# An antibody Fv against a helix-turn-helix protein

The binder covered a helix, the adjoining strands and part of the C-terminal tail of a helix-turn-helix protein from Eubacteriales. This surface was rich in basic and polar side chains, with scattered acidic and hydrophobic ones.

Target: MKETARGGYGIVYREIMRNPDIPPESKAIYAYLCSFAGNGDTCYPRVETMQKELCMGKQRFNKYMSILIDSGVVVREREKVGNLAGHNVYKITHRADFS

Starting Fv: VH: QVQLQQSGAELVRPGTSVKMSCKAAGYFIFNKPLGWIKQRPGHGLEWIGDIAFSSGKTNYNEKFKVKATLTADTSSVTAYMQLSSLTSEDSAIYYCTRGNEDQPKYWGQGTLVTVSA VL: DIVMTQSPSSLAMSVGQKVTLSCKSSQSLFRVDDNINDLAWYQQKPGQSPKMLVYFADMRSSGVPDRFIGSGSGTDFTLTISSVQAEDLADYFCQQGVDKPLTFGAGTKLELK

This is the structural model for those sequences.
Amino acid sequence: MKETARGGYGIVYREIMRNPDIPPESKAIYAYLCSFAGNGDTCYPRVETMQKELCMGKQRFNKYMSILIDSGVVVREREKVGNLAGHNVYKITHRADFS
Amino acid sequence: QVQLQQSGAELVRPGTSVKMSCKAAGYFIFNKPLGWIKQRPGHGLEWIGDIAFSSGKTNYNEKFKVKATLTADTSSVTAYMQLSSLTSEDSAIYYCTRGNEDQPKYWGQGTLVTVSA
Amino acid sequence: DIVMTQSPSSLAMSVGQKVTLSCKSSQSLFRVDDNINDLAWYQQKPGQSPKMLVYFADMRSSGVPDRFIGSGSGTDFTLTISSVQAEDLADYFCQQGVDKPLTFGAGTKLELK
């Protein structure tokens, strides 16, 4: 079976989905990022697209994405190239730390 | 929660060096840089630089590039800052910080350095 | 370096009053890819470390009371304290996260009138 954009998939880790310290909205964003990473751990979706497709407004998205980043489940790398805003690279660690 | 425990106050003479420490806890310390910030009365807050634990990669404010040396020890989860050729202008409180990216969110309690002739 | 300018330098207020603090940057703090302004506000009480109140210009940090309201975009930002409490008497700093070195405003001292 060939993977296509319409038929793509990702790998979510049970440990993240079972973690009671991660709210449902953060789990949704995590799963979204995983689906774009495919068999890997890296993806590049645009923030505006994620907000639209997850039906989350800007402030709601920022709140729950910040939980993933603060816990280390997702690492967001921002590239700054000259005077132009870079793009975000999301690396999924599949590990949370709330201690 | 991220906790940052800094070493105790230092009273030192001009022209010497001092090395202070910042011990961190929590998983995401390893995948996020640890930063250092200077605070003097009347001079506000100045970002010195940061260091990534796993790679040792550093970024310095040009103003502090000669003054400060940042190192890290991943096995003890401890970052260090050494200040060289101390003058009275180096008397300050030095904070280690860890942020959500480029926004210092977690702050240590600060290390007071007093340079006295 | 991005210069951060805060005003006023100090302000005396009575409990219950509304306070508005200004922060201006020498360059836009807008990040197109995130659709956010990378500006944070900190509170520092005497003898204590700074505490983050607001990130991304308008996002309240966890555990910060609702009376702290960040707003603004581009180069002009404000922190509003809707009804000042005695425990809000502190120094307040803004900070840009767009470019290194990270830079802070000189601060606004909020005092009891």

Binder residues are marked HC (heavy chain) or LC (light chain), and unmarked residues belong to the target. Numbering is sequential along each chain. All structures and outcomes were predicted by a model, and none was checked by experiment. Each mutant was built on and compared with the reference, the best design up to that point.

## The Arg78 strand and the neighbouring helix

LC Arg31Glu reversed the charge of a CDR1 residue that lay against the like-charged Arg78. Predicted binding was greatly reduced, and the model could not place the Fv with confidence. A salt bridge might have been expected, but glutamate may have crowded negative charge into a loop already carrying LC Asp33 and LC Asp34.

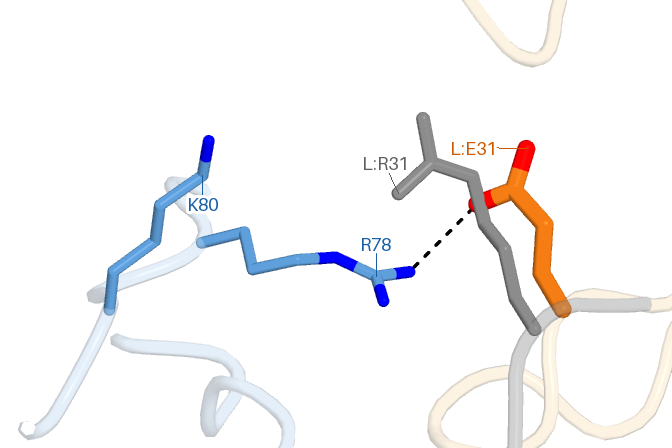
LC Arg31Glu near Arg78 and Lys80, with the old side chain in gray, the new one in orange and target residues in blue. Here and below, any dashes link polar atoms that lie close in one sampled model; only those that persist from model to model count as bonds in the text.

The next mutant combined HC Phe28Lys, HC Glu101Pro and LC Asp38Leu. HC Phe28 had grazed Gly72 and Asp97, and LC Asp38 had no stable contact. HC Glu101, in CDR3, had rested on Ile69 and formed salt bridges with Arg76 and Arg78. The set was predicted to be strongly deleterious and gave no reliable pose. Loss of the salt bridges was a plausible cause, though no mutation was tested alone.

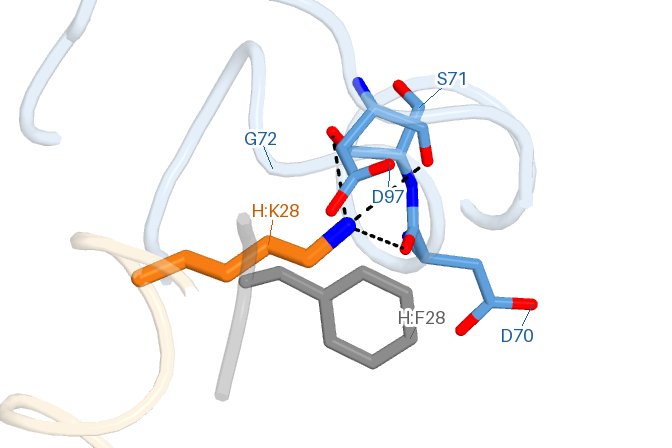
HC Phe28Lys beside Asp70, Ser71, Gly72 and Asp97.

LC Met59Thr shortened a CDR2 side chain that lay across Gln59, Asn62 and Lys63 on the helix. Predicted affinity fell, and the binding mode became uncertain. A short, branched threonine probably could not cover the surface that the flexible methionine had reached.

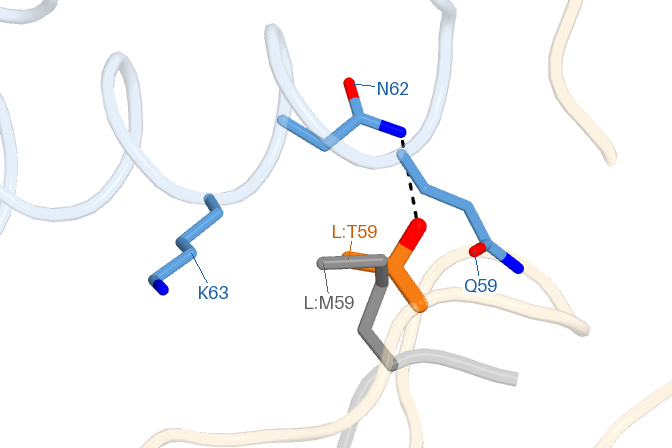
LC Met59Thr with Gln59, Asn62 and Lys63.

HC Asp102Thr removed a charge from a CDR3 position with no lasting target contact. The modelled interaction got weaker. Threonine found no partner either, and the backbone hydrogen bond from LC Val98 to Lys80 disappeared. The aspartate may have supported the loop's shape or offered general attraction to the basic strand.

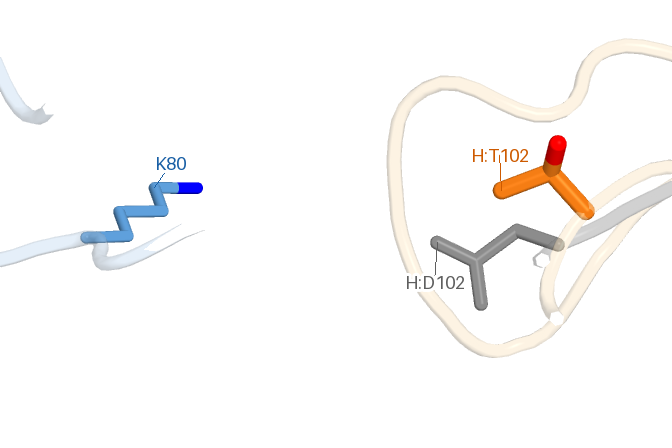
HC Asp102Thr near Lys80.

## HC CDR1, the Gly72 loop and the tail

HC Tyr27Ala and HC Asn31Val, which changed residues resting on Asp97 and Val75 respectively, were joined by LC Asp38Lys at a position without steady contact. By the model, this mutant was far less likely to bind, and no dependable complex emerged. Lost aromatic packing or a new positive charge near the basic strand could each have contributed.

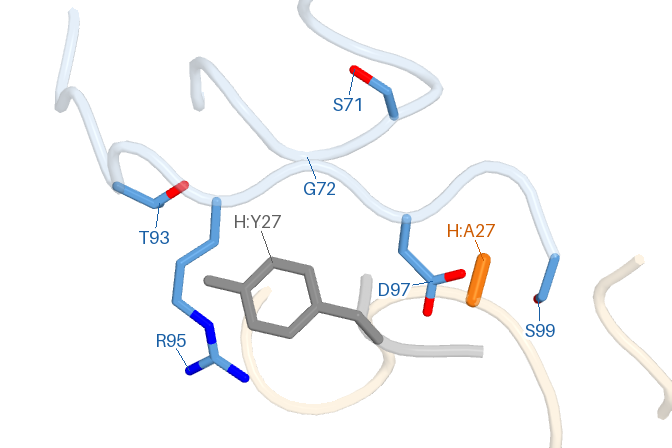
HC Tyr27Ala among Gly72, Thr93, Arg95, Asp97 and Ser99.

HC Phe28Ser replaced the ring that brushed Gly72 and Asp97 with a small polar group. Predicted binding was improved, and the mutant became the reference. Serine made no steady contact itself, but HC Asn100 gained hydrogen bonds to the backbone of Ile69 and Asp70. HC Lys32 switched its backbone partner from Ile69 to Arg76, and HC Tyr106 lost its bond to Asp70. Removing a bulky, little-used ring may have let the loops settle differently.

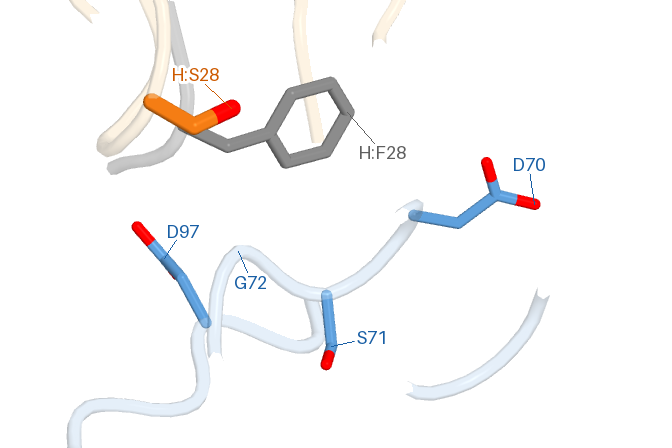
HC Phe28Ser beside Asp70, Ser71, Gly72 and Asp97.

HC Ile29Arg put a charge at the adjacent position, which made no persistent contact with the target. It was predicted to be deleterious. Arginine did not engage the target, and HC Asn100 lost its hold on Ile69 and Asp70, although HC Tyr106 regained its bond. The isoleucine probably helped to support CDR1 from within.

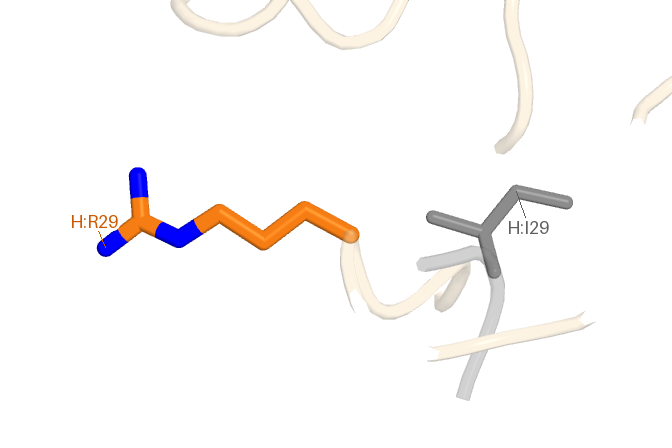
HC Ile29Arg, with the old binder superposed on the new pose and no target residue close enough to show.

## Arg78 and the two ends of the helix

Three mutations were made together in LC CDR1: Arg31Tyr, Ile36Asn and Asp38Tyr. LC Arg31 had lain against Arg78, LC Ile36 had only skimmed Lys58 and Asn62, and LC Asp38 had lacked a partner. Predicted affinity rose, and all three were carried forward.

Both tyrosines packed on Arg78, LC Tyr31 also hydrogen-bonded to the His87 backbone, and LC Asn36 bonded to Asn62. Farther away, HC Ser28 gained a hydrogen bond to Asp97 and HC Arg98 a salt bridge with Asp70, while HC Asn100 let go of Ile69. Aromatic rings suit the flat, charged end of arginine, which might explain why tyrosine was accommodated at LC position 31 when glutamate was not. The individual contributions were not separated.

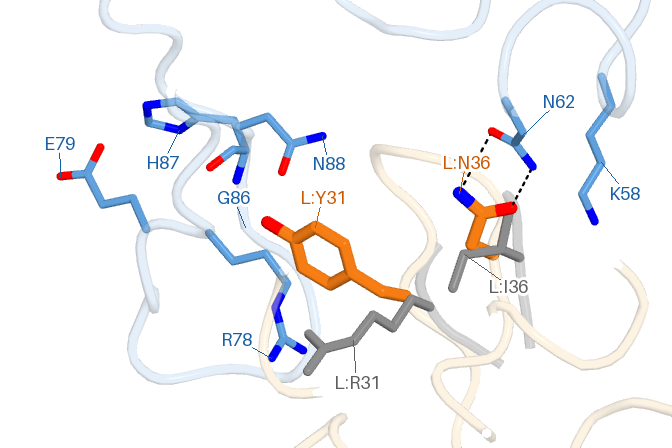
LC Arg31Tyr and LC Ile36Asn with Lys58, Asn62, Arg78, Gly86 and His87.

HC Lys32Tyr changed a CDR1 residue that now packed on Ile69 and hydrogen-bonded to its backbone. The mutation was predicted to be beneficial and entered the reference. Tyrosine bonded to the backbone of Ile69, Asp70 and Gly72, while HC Tyr27 gave up contacts with Arg95 and the Asp97 backbone. The end of a helix exposes unpaired backbone groups, and a hydroxyl on a rigid ring probably met them better than a flexible lysine.

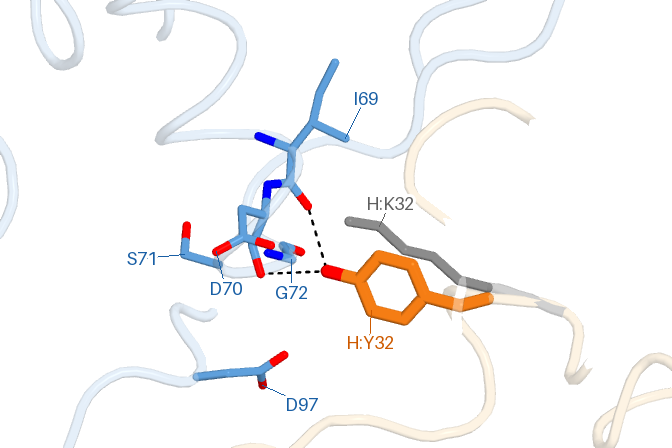
HC Lys32Tyr with Ile69, Asp70, Ser71, Gly72 and Asp97.

## The CDR3 loops along the strand

HC Gly99Leu, LC Gly97Ala and LC Lys100Leu added hydrophobic groups to both CDR3 loops. Of the old residues, only LC Gly97 had a steady contact, a backbone hydrogen bond to Arg78. The modelled interaction got much weaker. That bond survived and LC Leu100 packed on Lys80, but HC Ser28 parted from Asp97 and HC Tyr32 from Gly72. HC Leu99 made no stable target contact and may have distorted its loop, although the mutations were not tested separately.

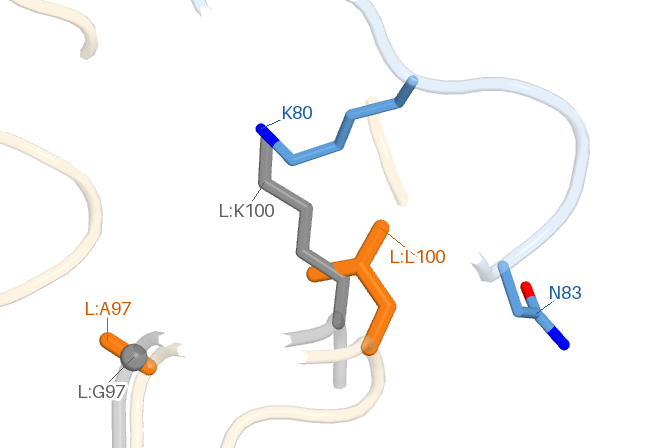
LC Gly97Ala and LC Lys100Leu near Lys80 and Asn83, with the old binder superposed on the new pose.

LC Val98Thr introduced a hydroxyl at a residue whose backbone was bonded to Arg78. Predicted binding was essentially unchanged, and the reference was kept. The bond persisted, and LC Asp34 gained one to Asn88. A main-chain contact would be expected to tolerate a side chain of similar shape.

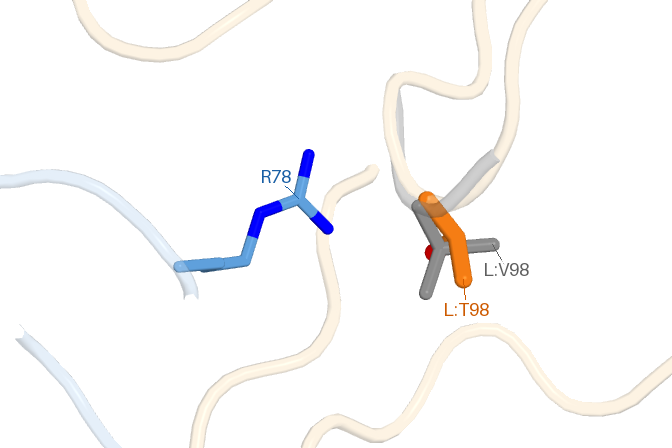
LC Val98Thr beside Arg78.

HC Asn100Tyr, HC Glu101Tyr and LC Gly97Ile came next. HC Asn100 had bonded to Asp70, HC Glu101 had packed on Ile69 and paired with Arg76, and LC Gly97 had held Arg78 through its backbone. Predicted affinity fell. HC Tyr100 rested on Ile69, HC Tyr101 lay along Glu77 and Arg78 and bonded to the latter's backbone, and LC Ile97 kept the main-chain bond. The new contacts apparently did not repay the loss of the salt bridge, the Asp70 bond and the backbone bonds made by HC Tyr32.

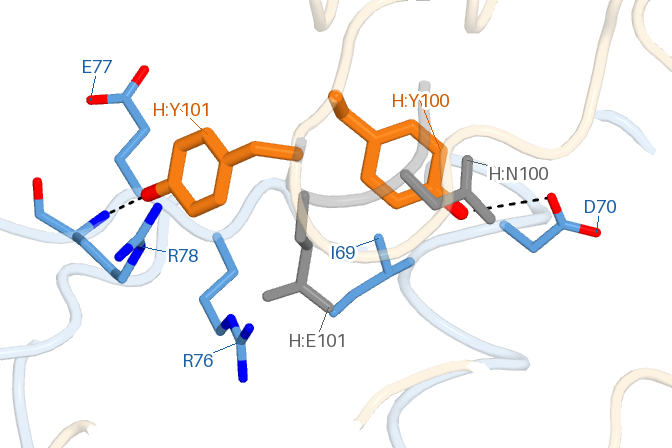
HC Glu101Tyr and HC Asn100Tyr with Ile69, Asp70, Arg76, Glu77 and Arg78.

## The LC loops and the Asp70 site

Another mutant carried LC Tyr31Ile, LC Asp34Ala and LC Gly97Asp. The tyrosine had covered Arg78 and Gly86 and bonded to the His87 backbone, the aspartate had rested on Val47, and the glycine had bonded to Arg78. The combination was predicted to be strongly deleterious. LC Ile31 and LC Ala34 scarcely reached the target. LC Asp97 kept the backbone bond, but HC Asp102 lost a salt bridge it had acquired with Arg78. Weakened packing around that arginine was a likely factor, though no single mutation could be blamed.

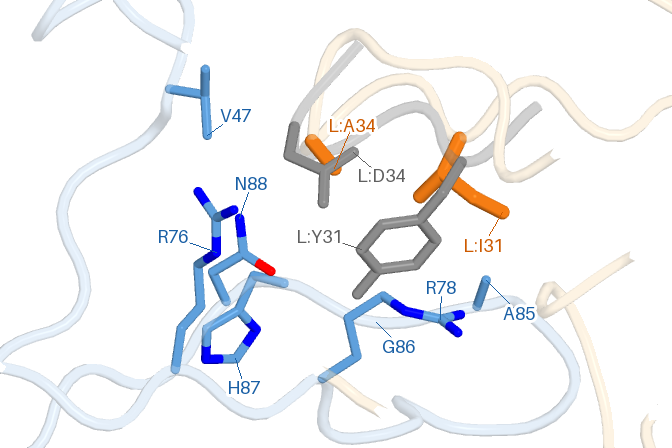
LC Tyr31Ile and LC Asp34Ala with Val47, Arg78, Gly86, His87 and Asn88.

LC Phe56Ala removed a CDR2 ring that made only glancing contact with Asn62 and Arg76. By the model, the mutant was less likely to bind. Alanine had no steady contact, and LC Val98 lost its bond to Arg78, despite small gains elsewhere. The ring may have braced neighbouring loops, since its direct contacts hardly explained the result.

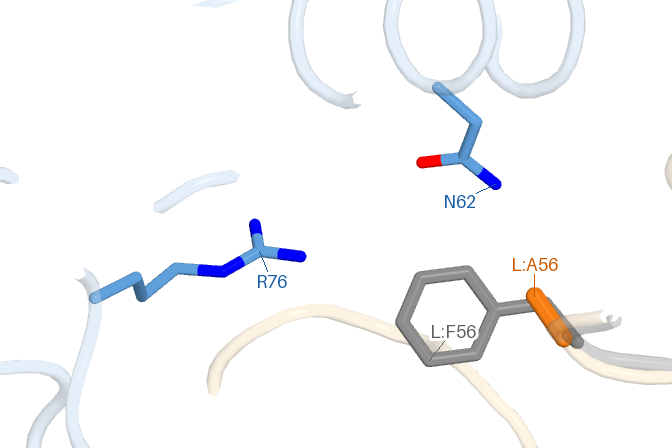
LC Phe56Ala with Asn62 and Arg76.

LC Gly97Ser added a small side chain to the residue whose backbone held Arg78. It was predicted to be neutral and was not adopted. The bond remained, as it had with alanine, isoleucine and aspartate. Modest packing gains elsewhere may have offset the loss of the salt bridge between HC Asp102 and Arg78.

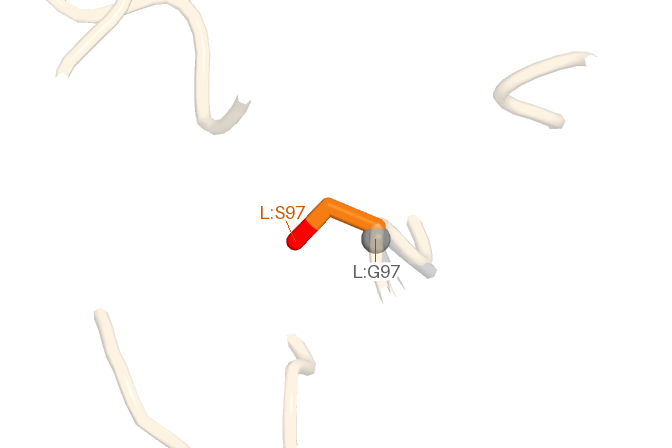
LC Gly97Ser, with no target residue close enough to show.

HC Tyr106Lys changed a CDR3 residue that packed on Asp70 and hydrogen-bonded to it. Predicted binding was reduced. Lysine formed no salt bridge or other steady contact, and HC Tyr32 lost its backbone bonds at the helix end. HC Arg98 and HC Lys105 already paired with Asp70, so another positive charge probably offered less than the ring had.

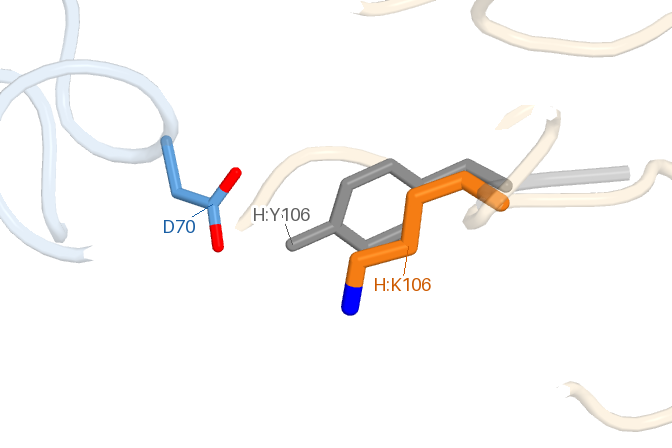
HC Tyr106Lys beside Asp70.

## What the target surface favored

The best design was the reference established by HC Lys32Tyr, which also carried HC Phe28Ser and LC Arg31Tyr, Ile36Asn and Asp38Tyr. Its predicted binding was greatly improved over the starting Fv, and its interface was modelled with confidence.

Final Fv: VH: QVQLQQSGAELVRPGTSVKMSCKAAGYSIFNYPLGWIKQRPGHGLEWIGDIAFSSGKTNYNEKFKVKATLTADTSSVTAYMQLSSLTSEDSAIYYCTRGNEDQPKYWGQGTLVTVSA VL: DIVMTQSPSSLAMSVGQKVTLSCKSSQSLFYVDDNNNYLAWYQQKPGQSPKMLVYFADMRSSGVPDRFIGSGSGTDFTLTISSVQAEDLADYFCQQGVDKPLTFGAGTKLELK

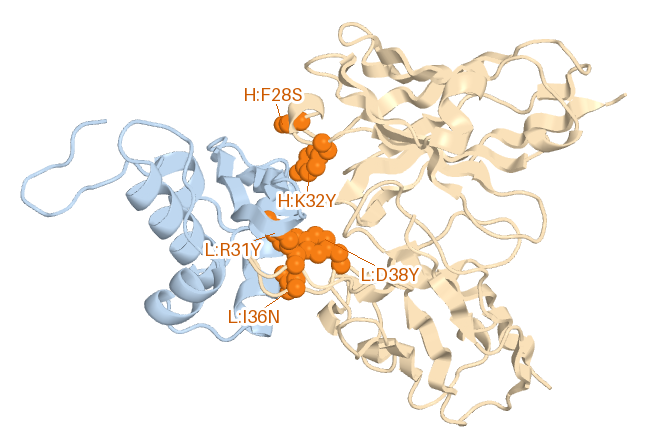
The final complex, with the target in pale blue, the binder in pale orange and side chains that differ from the start as orange spheres.

The predictions favored a mixture of rings and acids at the basic strand: tyrosines at LC positions 31 and 38 against Arg78, with HC Glu101 and HC Asp102 paired to Arg76 and Arg78. LC positions 97 and 98 bound through their backbones and tolerated serine and threonine, respectively.

At the helix end, the model preferred tyrosine at HC positions 32 and 106, with HC Arg98, HC Asn100 and HC Lys105 completing the Asp70 site. Along the helix, the favored design had the long LC Met59, the polar LC Asn36 and the aromatic LC Tyr55 and LC Phe56. Near the tail, it had a small polar residue at HC position 28, between HC Tyr27 and the hydrophobic HC Ile29.

The predictions argued against adding a charge merely because an opposite one lay nearby, and against combinations that crowded HC CDR3 with bulky groups. They also called for care with residues that made little direct contact, since several appeared to hold the binding loops in place.